Fitting a nanobody to a helical surface on a DUF6033 protein

A protein surface that mixes greasy and polar groups poses an awkward problem: a binder has to cover the hydrocarbon without stranding the charges and hydrogen-bonding groups beside it. This site, on a DUF6033 family protein from an unclassified Clostridium, was such a surface. Its helical face carried W76, L77 and M80 among threonines, glutamates and asparagines, with the strand residue Y121 nearby.

Target sequence: MTLEINNNLDSTNEYFKSLCEKFPNIKFNMTTDKVGSGTQLTVNLSPKLVEKMSKNPKLAEDIEKALSTEPATFEWLKNMCKTNGQELSTRYVVYDENGESVSSSELRTISNDNFSKIHKYDENRNKNIKK

Starting nanobody, 125 residues: DVQLVESGGGSVQAGGSLRLSCAASGKTLRDSNVGWFRQAPGKEREGVAAGLPRKGLYYYADSVKGRFTVSLDNAENTVYLQMNSLKPEDTALYYCAASDIFSRYGPGEGDFEYWGQGTQVTVSS

Folding the sequences together gives this model.
């Protein structure tokens, strides 16, 4: 019992490590917390999703394809901010246990009067699994 | 061969609505950087809206925010620009644009590789 539990955790953690190595431009966390950064692309993965991916190659392939678009999305947002005299204050991306993602971005407007205004860029849910 | 074909332009009274369509071939718009631009006579072409349909991320110029909305029909590979509360200042030739998300990153005119022919929108007082 205890050995099997440890082996499952080890296998999940080994897969997670390989995922981090595959996408070095993404800061991964095993959490569903909605936290992130504006300077480092952060993607939070449900621990249950990571466990499922470690055991299901087709699921892993689908989610990894979705993850491959996250760096380009992050750059797009930063460039959009530059166009508008803004900077990206925070962004998070969270993949739930079913492989659906939700993300949010907070923007800060740069002002000549030394005050920054924060604007929250609203979110969309994305399905990342094909049946 | 990538082609973008706009349609749905026309004449409307101020306060009216119009929906522009951009049908694509040779490129899947869901997986693209997409944009809408417009050019009034004697003016430079300006960005109206841009976004990443796969991510549901859309940016709008301040002059159209709250009045214009971009949407995607993935089954028809068509992007729409819904234009509400139209003003005479919205009179212009409207262009659809697209690029590969892995090659260009941003909502600016220089971030788009493929352009449609344009569809005319005329808003009368």
């Amino acid at each position: 019992m205890t050995l099997e539990i440890n082996n499952n955790l080890d296998s999940t953690n080994e897969y997670f490590k390989s995922l981090c190595e595959k996408f070095p431009n993404i800061k991964f966390n095993m959490t569903t917390d909605k936290v992130g950064s504006g300077t480092q692309l952060t993607v939070n993965l449900s621990p249950k999703l990571v466990e499922k991916m470690s055991k299901n190659p087709k699921l892993a392939e689908d989610i990894e394809k979705a993850l491959s678009t996250e760096p380009a999305t992050f750059e797009w947002l930063k460039n959009m901010c530059k166009t508008n005299g803004q900077e990206l204050s925070t962004r998070y991306v969270v993949y739930d246990e079913n492989g659906e993602s939700v993300s949010s971005s907070e923007l800060r407007t740069i002002s000549n009067d030394n005050f920054s205004k924060i604007h929250k860029y609203d979110e969309n849910r994305n399905k990342n699994i094909k049946k | 061969d990538v082609q973008l074909v706009e349609s749905g332009g026309g004449s409307v009274q101020a306060g009216g609505s119009l929906r522009l369509s951009c049908a694509a071939s040779g490129k899947t718009l869901r997986d693209s950087n997409v944009g809408w631009f417009r050019q009034a006579p004697g003016k430079e072409r300006e960005g109206v809206a841009a976004g990443l349909p796969r991510k549901g991320l859309y940016y709008y110029a301040d002059s159209v925010k709250g009045r214009f909305t971009v949407s995607l029909d993935n089954a028809e590979n068509t992007v729409y620009l819904q234009m509400n509360s139209l003003k005479p200042e919205d009179t212009a030739l409207y262009y659809c644009a697209a690029s590969d998300i892995f090659s260009r990153y941003g909502p600016g005119e220089g971030d788009f590789e493929y352009w449609g022919q344009g569809t005319q929108v005329t808003v009368s007082s």

Residues are numbered sequentially along each chain, with no antibody numbering scheme. All structures and outcomes here came from computer predictions, not measurements. Each step made one swap in the best design so far, called the reference, which at first was the starting nanobody.

The first step was L57->F in the binder's CDR2 loop, where leucine rested against the target's L77 and Y121. Predicted affinity decreased. The phenylalanine reached T73, W76, L77 and E123 but gave up Y121, so the ring may have been a poorer fit despite touching more of the target.

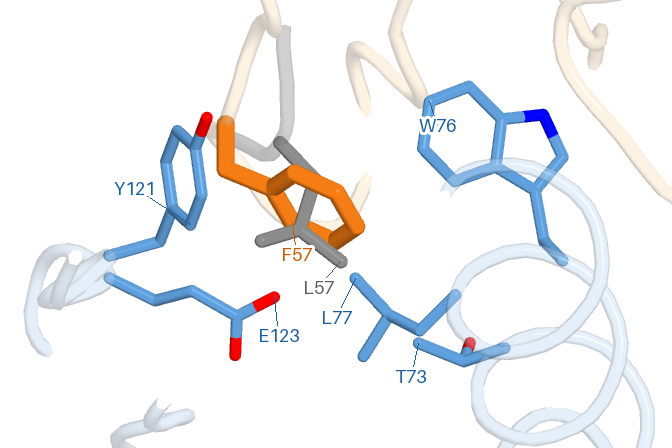
L57->F near the target's T73, W76, L77, Y121 and E123, with the old side chain in gray, the new one in orange and target residues in blue. Dashes in these pictures mark polar contacts in a single prediction; the text goes by what most predictions agree on, which may be fewer bonds.

Next came G51->N, at a CDR2 glycine that only grazed the target's W76. Predicted binding was greatly reduced, and the complex could no longer be modelled reliably. Glycine fits spaces and backbone shapes that other residues cannot, and the loop may have depended on that.

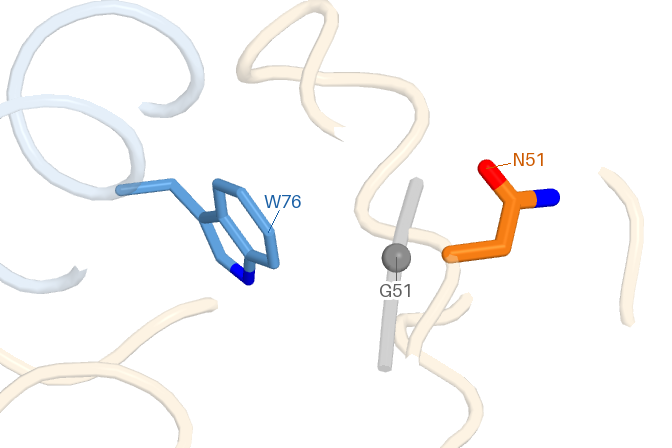
G51->N, overlaid on the reference pose, beside the target's W76.

In CDR3, G106->Y replaced a glycine whose backbone hydrogen-bonded to the target's W76. Predicted affinity decreased sharply, leaving the binder's position uncertain. With the backbone so close to the target, there was probably little room for a side chain.

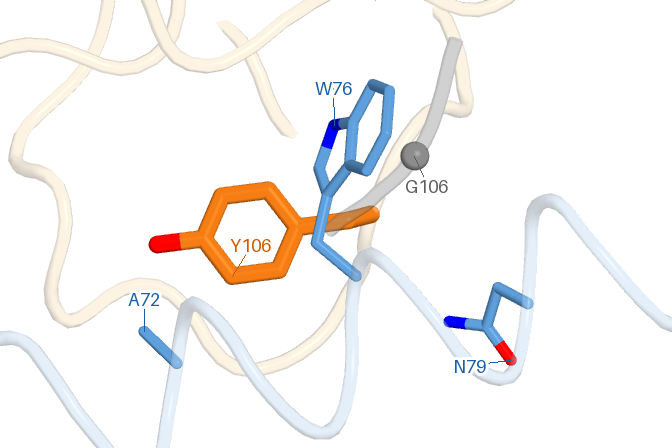
G106->Y with the target's A72, W76 and N79.

Y58->N changed a CDR2 tyrosine that lightly brushed the target's Y121. Predicted binding was reduced. Asparagine made the same faint contact, so the interface offered no explanation, though the ring may have helped support the nanobody's own structure.

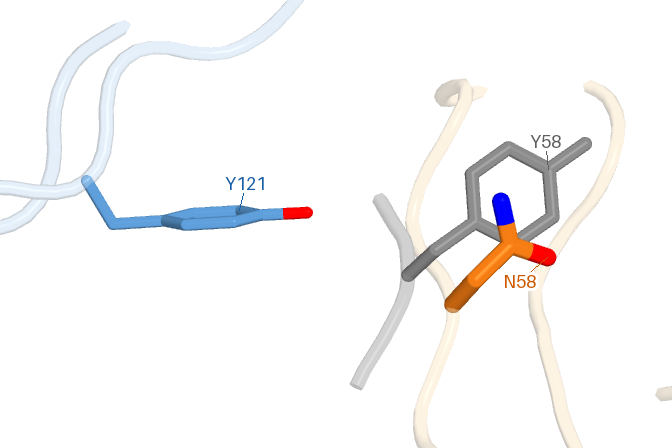
Y58->N next to the target's Y121.

The binder's A50, also in CDR2, was only just within reach of the target's W76. With A50->V, predicted affinity decreased. Valine settled against W76 and the binder's F102 picked up the target's S68, but the hydrogen bond from G106 to W76 disappeared. The added bulk seemed to disturb how CDR3 sat.

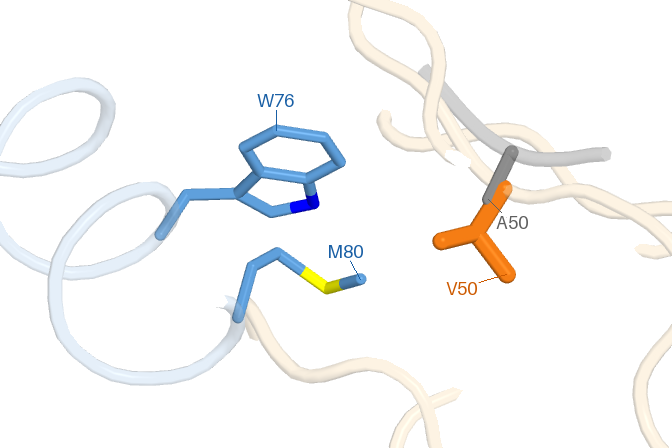
A50->V with the target's W76 and M80.

Y105->F removed the hydroxyl from a CDR3 tyrosine that lay against the target's A72 and E75 and hydrogen-bonded to N79 through its backbone. Predicted binding was essentially unchanged, and the reference stayed as it was. Phenylalanine kept all those contacts, suggesting that the hydroxyl contributed little.

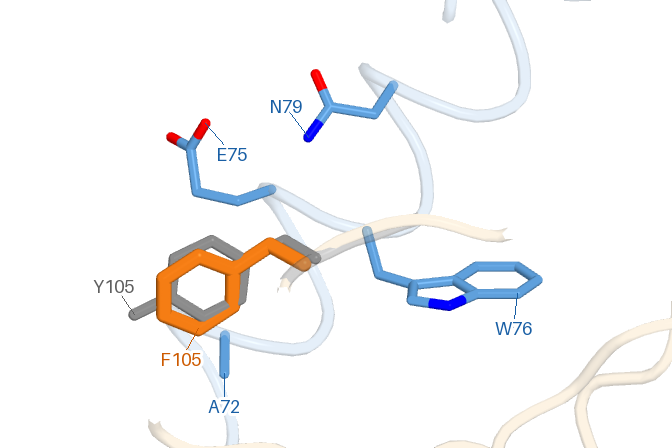
Y105->F with the target's A72, E75, W76 and N79.

Y105->T then replaced the whole ring beside A72 and E75 with a short polar side chain. Predicted affinity increased, and this design became the reference. Threonine hydrogen-bonded to the backbone of A72, touched E75 and W76, and kept the backbone bond to N79, while the binder's P107 gained contact with N79. A smaller polar residue may have let the loop sit more snugly on the helix.

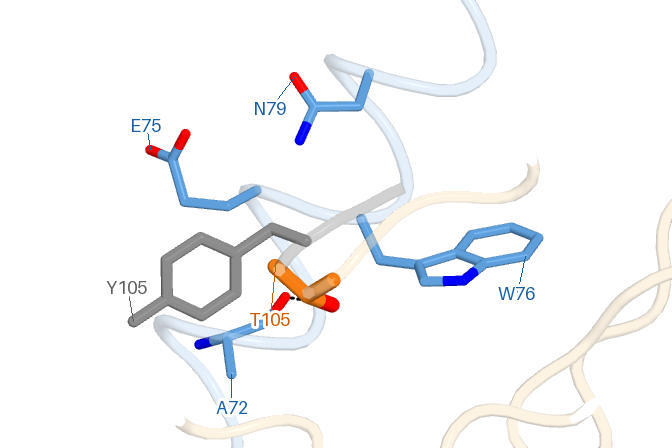
Y105->T with the target's A72, E75, W76 and N79.

With T105 in place, A50->R put a long, charged side chain where alanine had skimmed the target's W76. Predicted binding was reduced. Arginine reached M80 and the binder's Y59 met the target's Y121, but T105 lost its hydrogen bond to A72 and its contact with E75. As with valine, enlarging position 50 apparently came at the expense of CDR3.

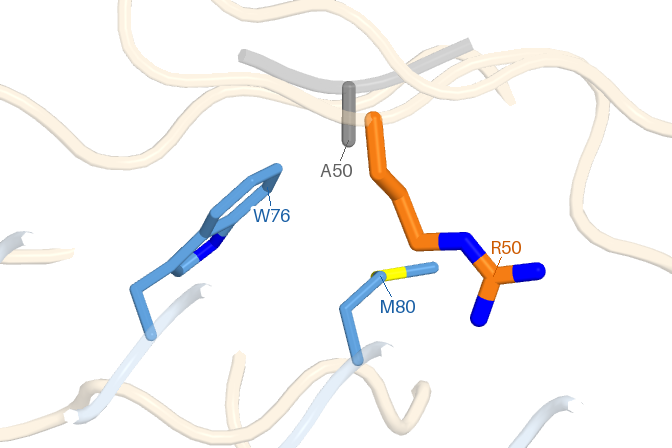
A50->R with the target's W76 and M80.

L57->V shortened the binder's leucine, which in this reference touched the target's L77, Y121 and E123. The result was a decrease in predicted affinity. Valine contacted W76 and L77 but not Y121 or E123. Both a larger and a smaller residue had now lost Y121, suggesting that leucine had a useful shape for spanning helix and strand.

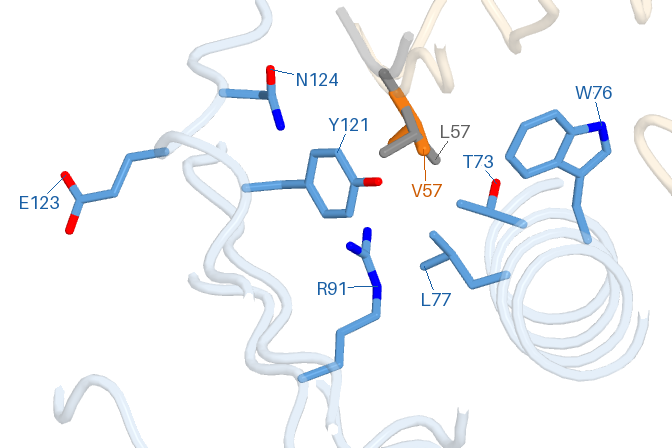
L57->V amid the target's T73, W76, L77, Y121 and E123.

G106->K returned to the CDR3 glycine, now in only light contact with the target's W76 and N79. Predicted binding was heavily reduced, with no dependable placement of the binder. Flexible lysine fared like rigid tyrosine, which pointed to a need for glycine's small size or backbone freedom.

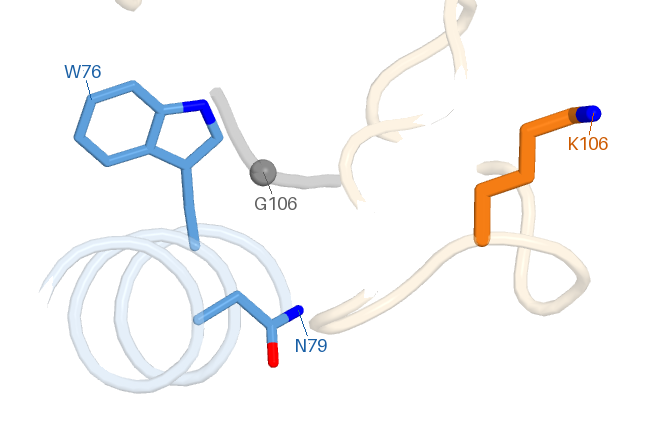
G106->K, overlaid on the reference pose, with the target's W76 and N79.

The binder's K55, in CDR2, formed a salt bridge with the target's E70, hydrogen-bonded to T69 and leaned on T73. After K55->V, predicted affinity decreased steeply and no trustworthy complex emerged. Valine has neither a charge nor a side-chain hydrogen-bond donor, so it presumably could not replace those polar links.

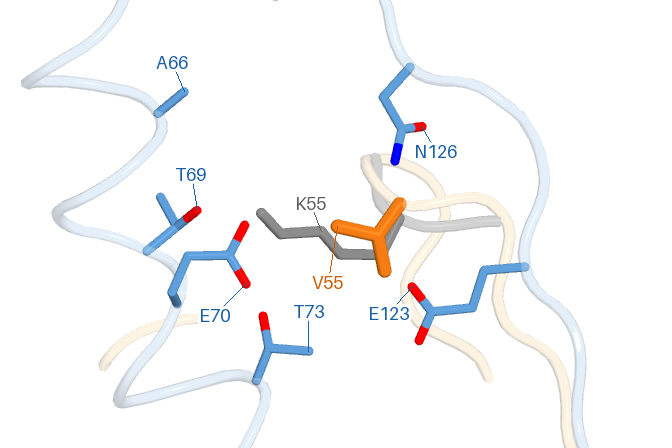
K55->V, overlaid on the reference pose, near the target's T69, E70 and T73.

K55->T offered a hydroxyl in place of the lysine that engaged T69, E70 and T73. Again predicted binding was greatly reduced, and the binding arrangement was unresolved. Polarity alone did not seem enough in a short, uncharged residue.

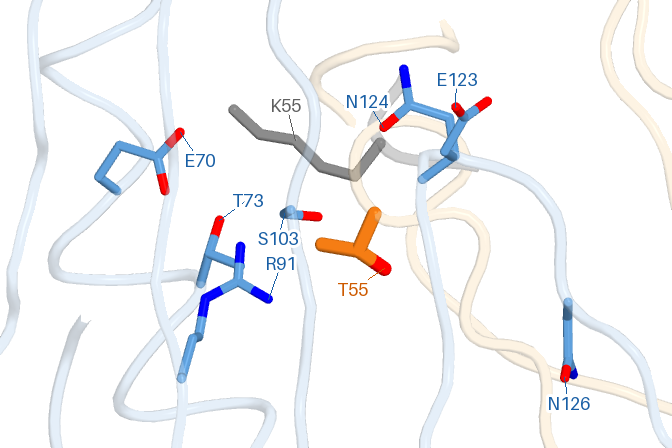
K55->T with target residues including E70, T73, E123 and N124.

K55->N tried an amide at the same spot, opposite the target's T69, E70 and T73. Predicted affinity decreased by a wide margin. Asparagine touched and hydrogen-bonded to T73, and the binder's R54 moved against T69, but the salt bridge was gone. In CDR3, T105 lost its bond to A72 and its contact with E75, and P107 left N79. The lysine may therefore have helped position the entire binder.

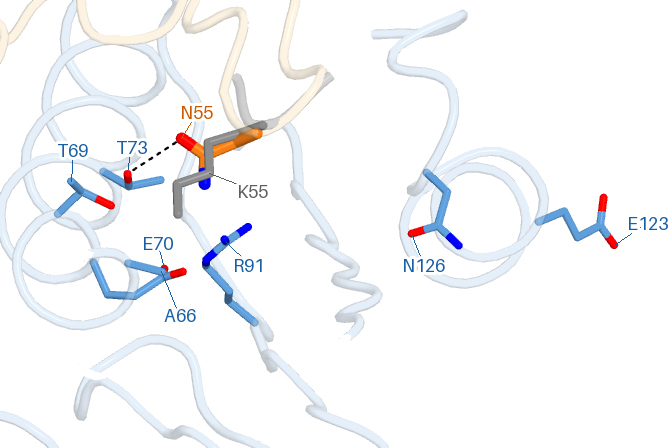
K55->N with target residues including T69, E70 and T73.

Next door in CDR2, R54->K changed an arginine that made only glancing contact with the target's A66, T69 and N126. Predicted binding was improved, giving a new reference that carried K54 and T105. Lysine kept just a faint touch on N126, so new contacts did not explain the gain. Its slimmer tip may have been easier to accommodate at the rim while keeping the positive charge.

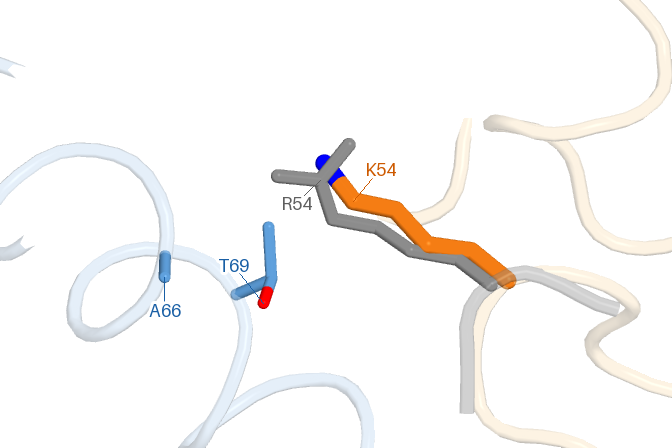
R54->K near the target's A66 and T69.

T105->H replaced the binder's threonine, which touched the target's A72, E75 and W76 and hydrogen-bonded to the A72 backbone and to N79. Predicted affinity held about level, and threonine was retained. Histidine kept the A72 and E75 contacts and the backbone bond to N79, but lost the A72 hydrogen bond. Contact with W76 faded here and at the binder's L57 and Y59, and its I101 left A72. Threonine's extra hydrogen bond thus looked dispensable, and what it shared with histidine, being polar and smaller than tyrosine, may have mattered more.

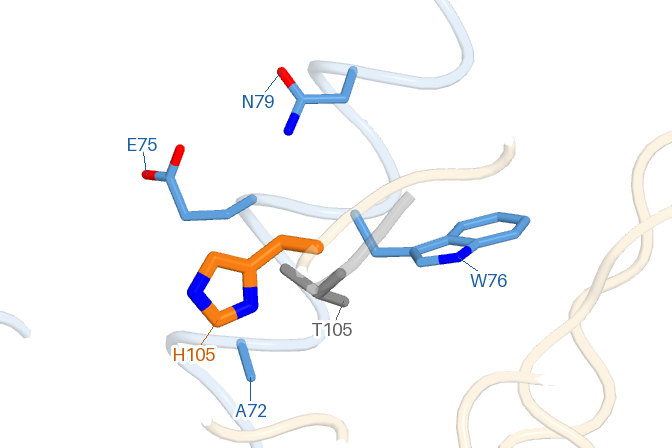
T105->H with the target's A72, E75, W76 and N79.

Y59->W enlarged a CDR2 aromatic that lay over the target's W76, M80 and N84 and hydrogen-bonded to N84. Predicted affinity increased, and W59 joined K54 and T105 in the reference. Tryptophan stayed against W76 and M80, added T83 and still hydrogen-bonded to N84, although the binder's F102 lost S68. The broader ring probably covered more of the helix while still supplying a polar partner for the asparagine.

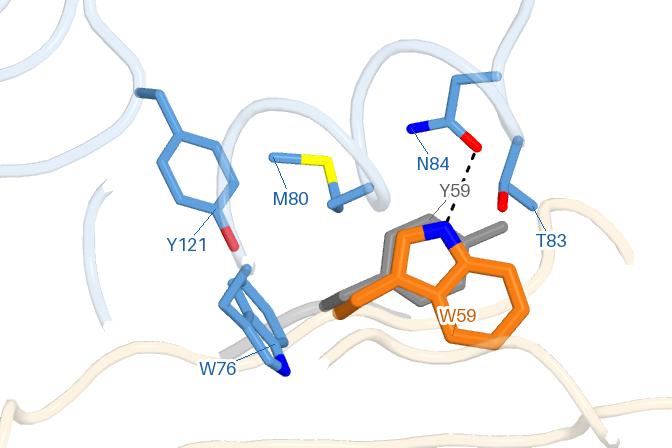
Y59->W with the target's W76, M80, T83, N84 and Y121.

K55->F put an aromatic ring in place of the binder's lysine, which still engaged T69, E70 and T73 and now also made a backbone hydrogen bond to the target's N124. Predicted binding was severely reduced, and the model gave no convincing complex. Like the other replacements here, phenylalanine lacked the positive charge, the likeliest common cause.

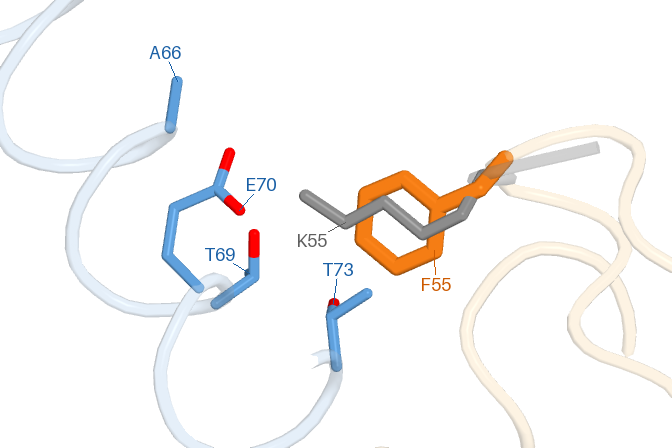
K55->F, overlaid on the reference pose, with the target's A66, T69, E70 and T73.

L52->I moved a branch point in a CDR2 side chain that nestled against the target's T73 and W76. Predicted affinity decreased. Isoleucine touched the same residues, so the contacts did not account for the loss, though branching closer to the backbone may have suited the loop less well.

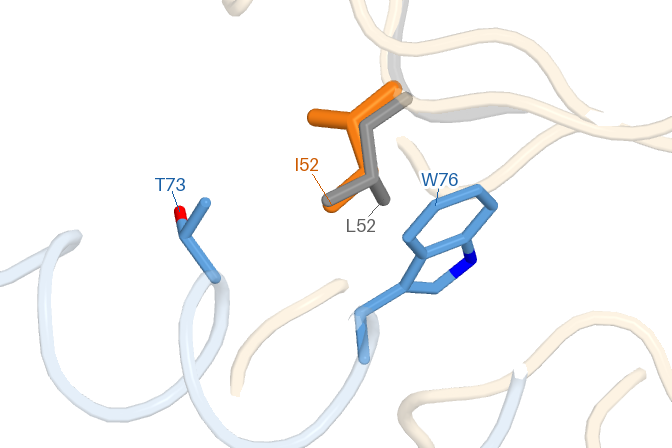
L52->I with the target's T73 and W76.

The best design overall carried R54->K, Y59->W and Y105->T. Its predicted binding was greatly improved over the start, and its interface was modelled with confidence.

Final nanobody: DVQLVESGGGSVQAGGSLRLSCAASGKTLRDSNVGWFRQAPGKEREGVAAGLPKKGLYWYADSVKGRFTVSLDNAENTVYLQMNSLKPEDTALYYCAASDIFSRTGPGEGDFEYWGQGTQVTVSS

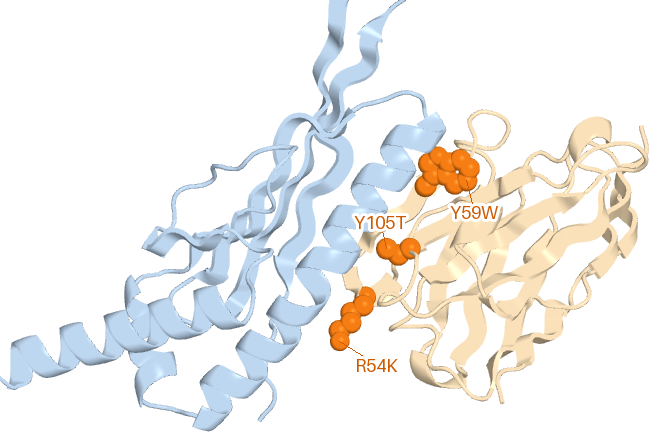
The final complex, with the target in pale blue, the binder in pale orange and the side chains that differ from the start as orange spheres.

For this target, the predictions favored a binder that surrounded W76 and paired a positive charge with E70. That meant lysine at binder position 55, leucine at 52 against T73 and W76, and leucine at 57 to bridge L77 and Y121. Position 59 did better with tryptophan, covering M80 and T83 while hydrogen-bonding to N84. Position 105 suited threonine or histidine beside A72 and E75, with its backbone bonded to N79, and lysine was preferred to arginine at 54. The binder's N33, hydrogen-bonded to W76, and its I101, F102 and P107 also lined the interface, but were never varied.

The swaps to avoid, by the same predictions, were those that removed the charge at 55, replaced the glycines at 51 and 106, enlarged A50, reshaped either leucine or traded Y58 for asparagine. Several of these created new contacts, yet still lowered predicted affinity, so a swap was best judged by what it did to the whole interface.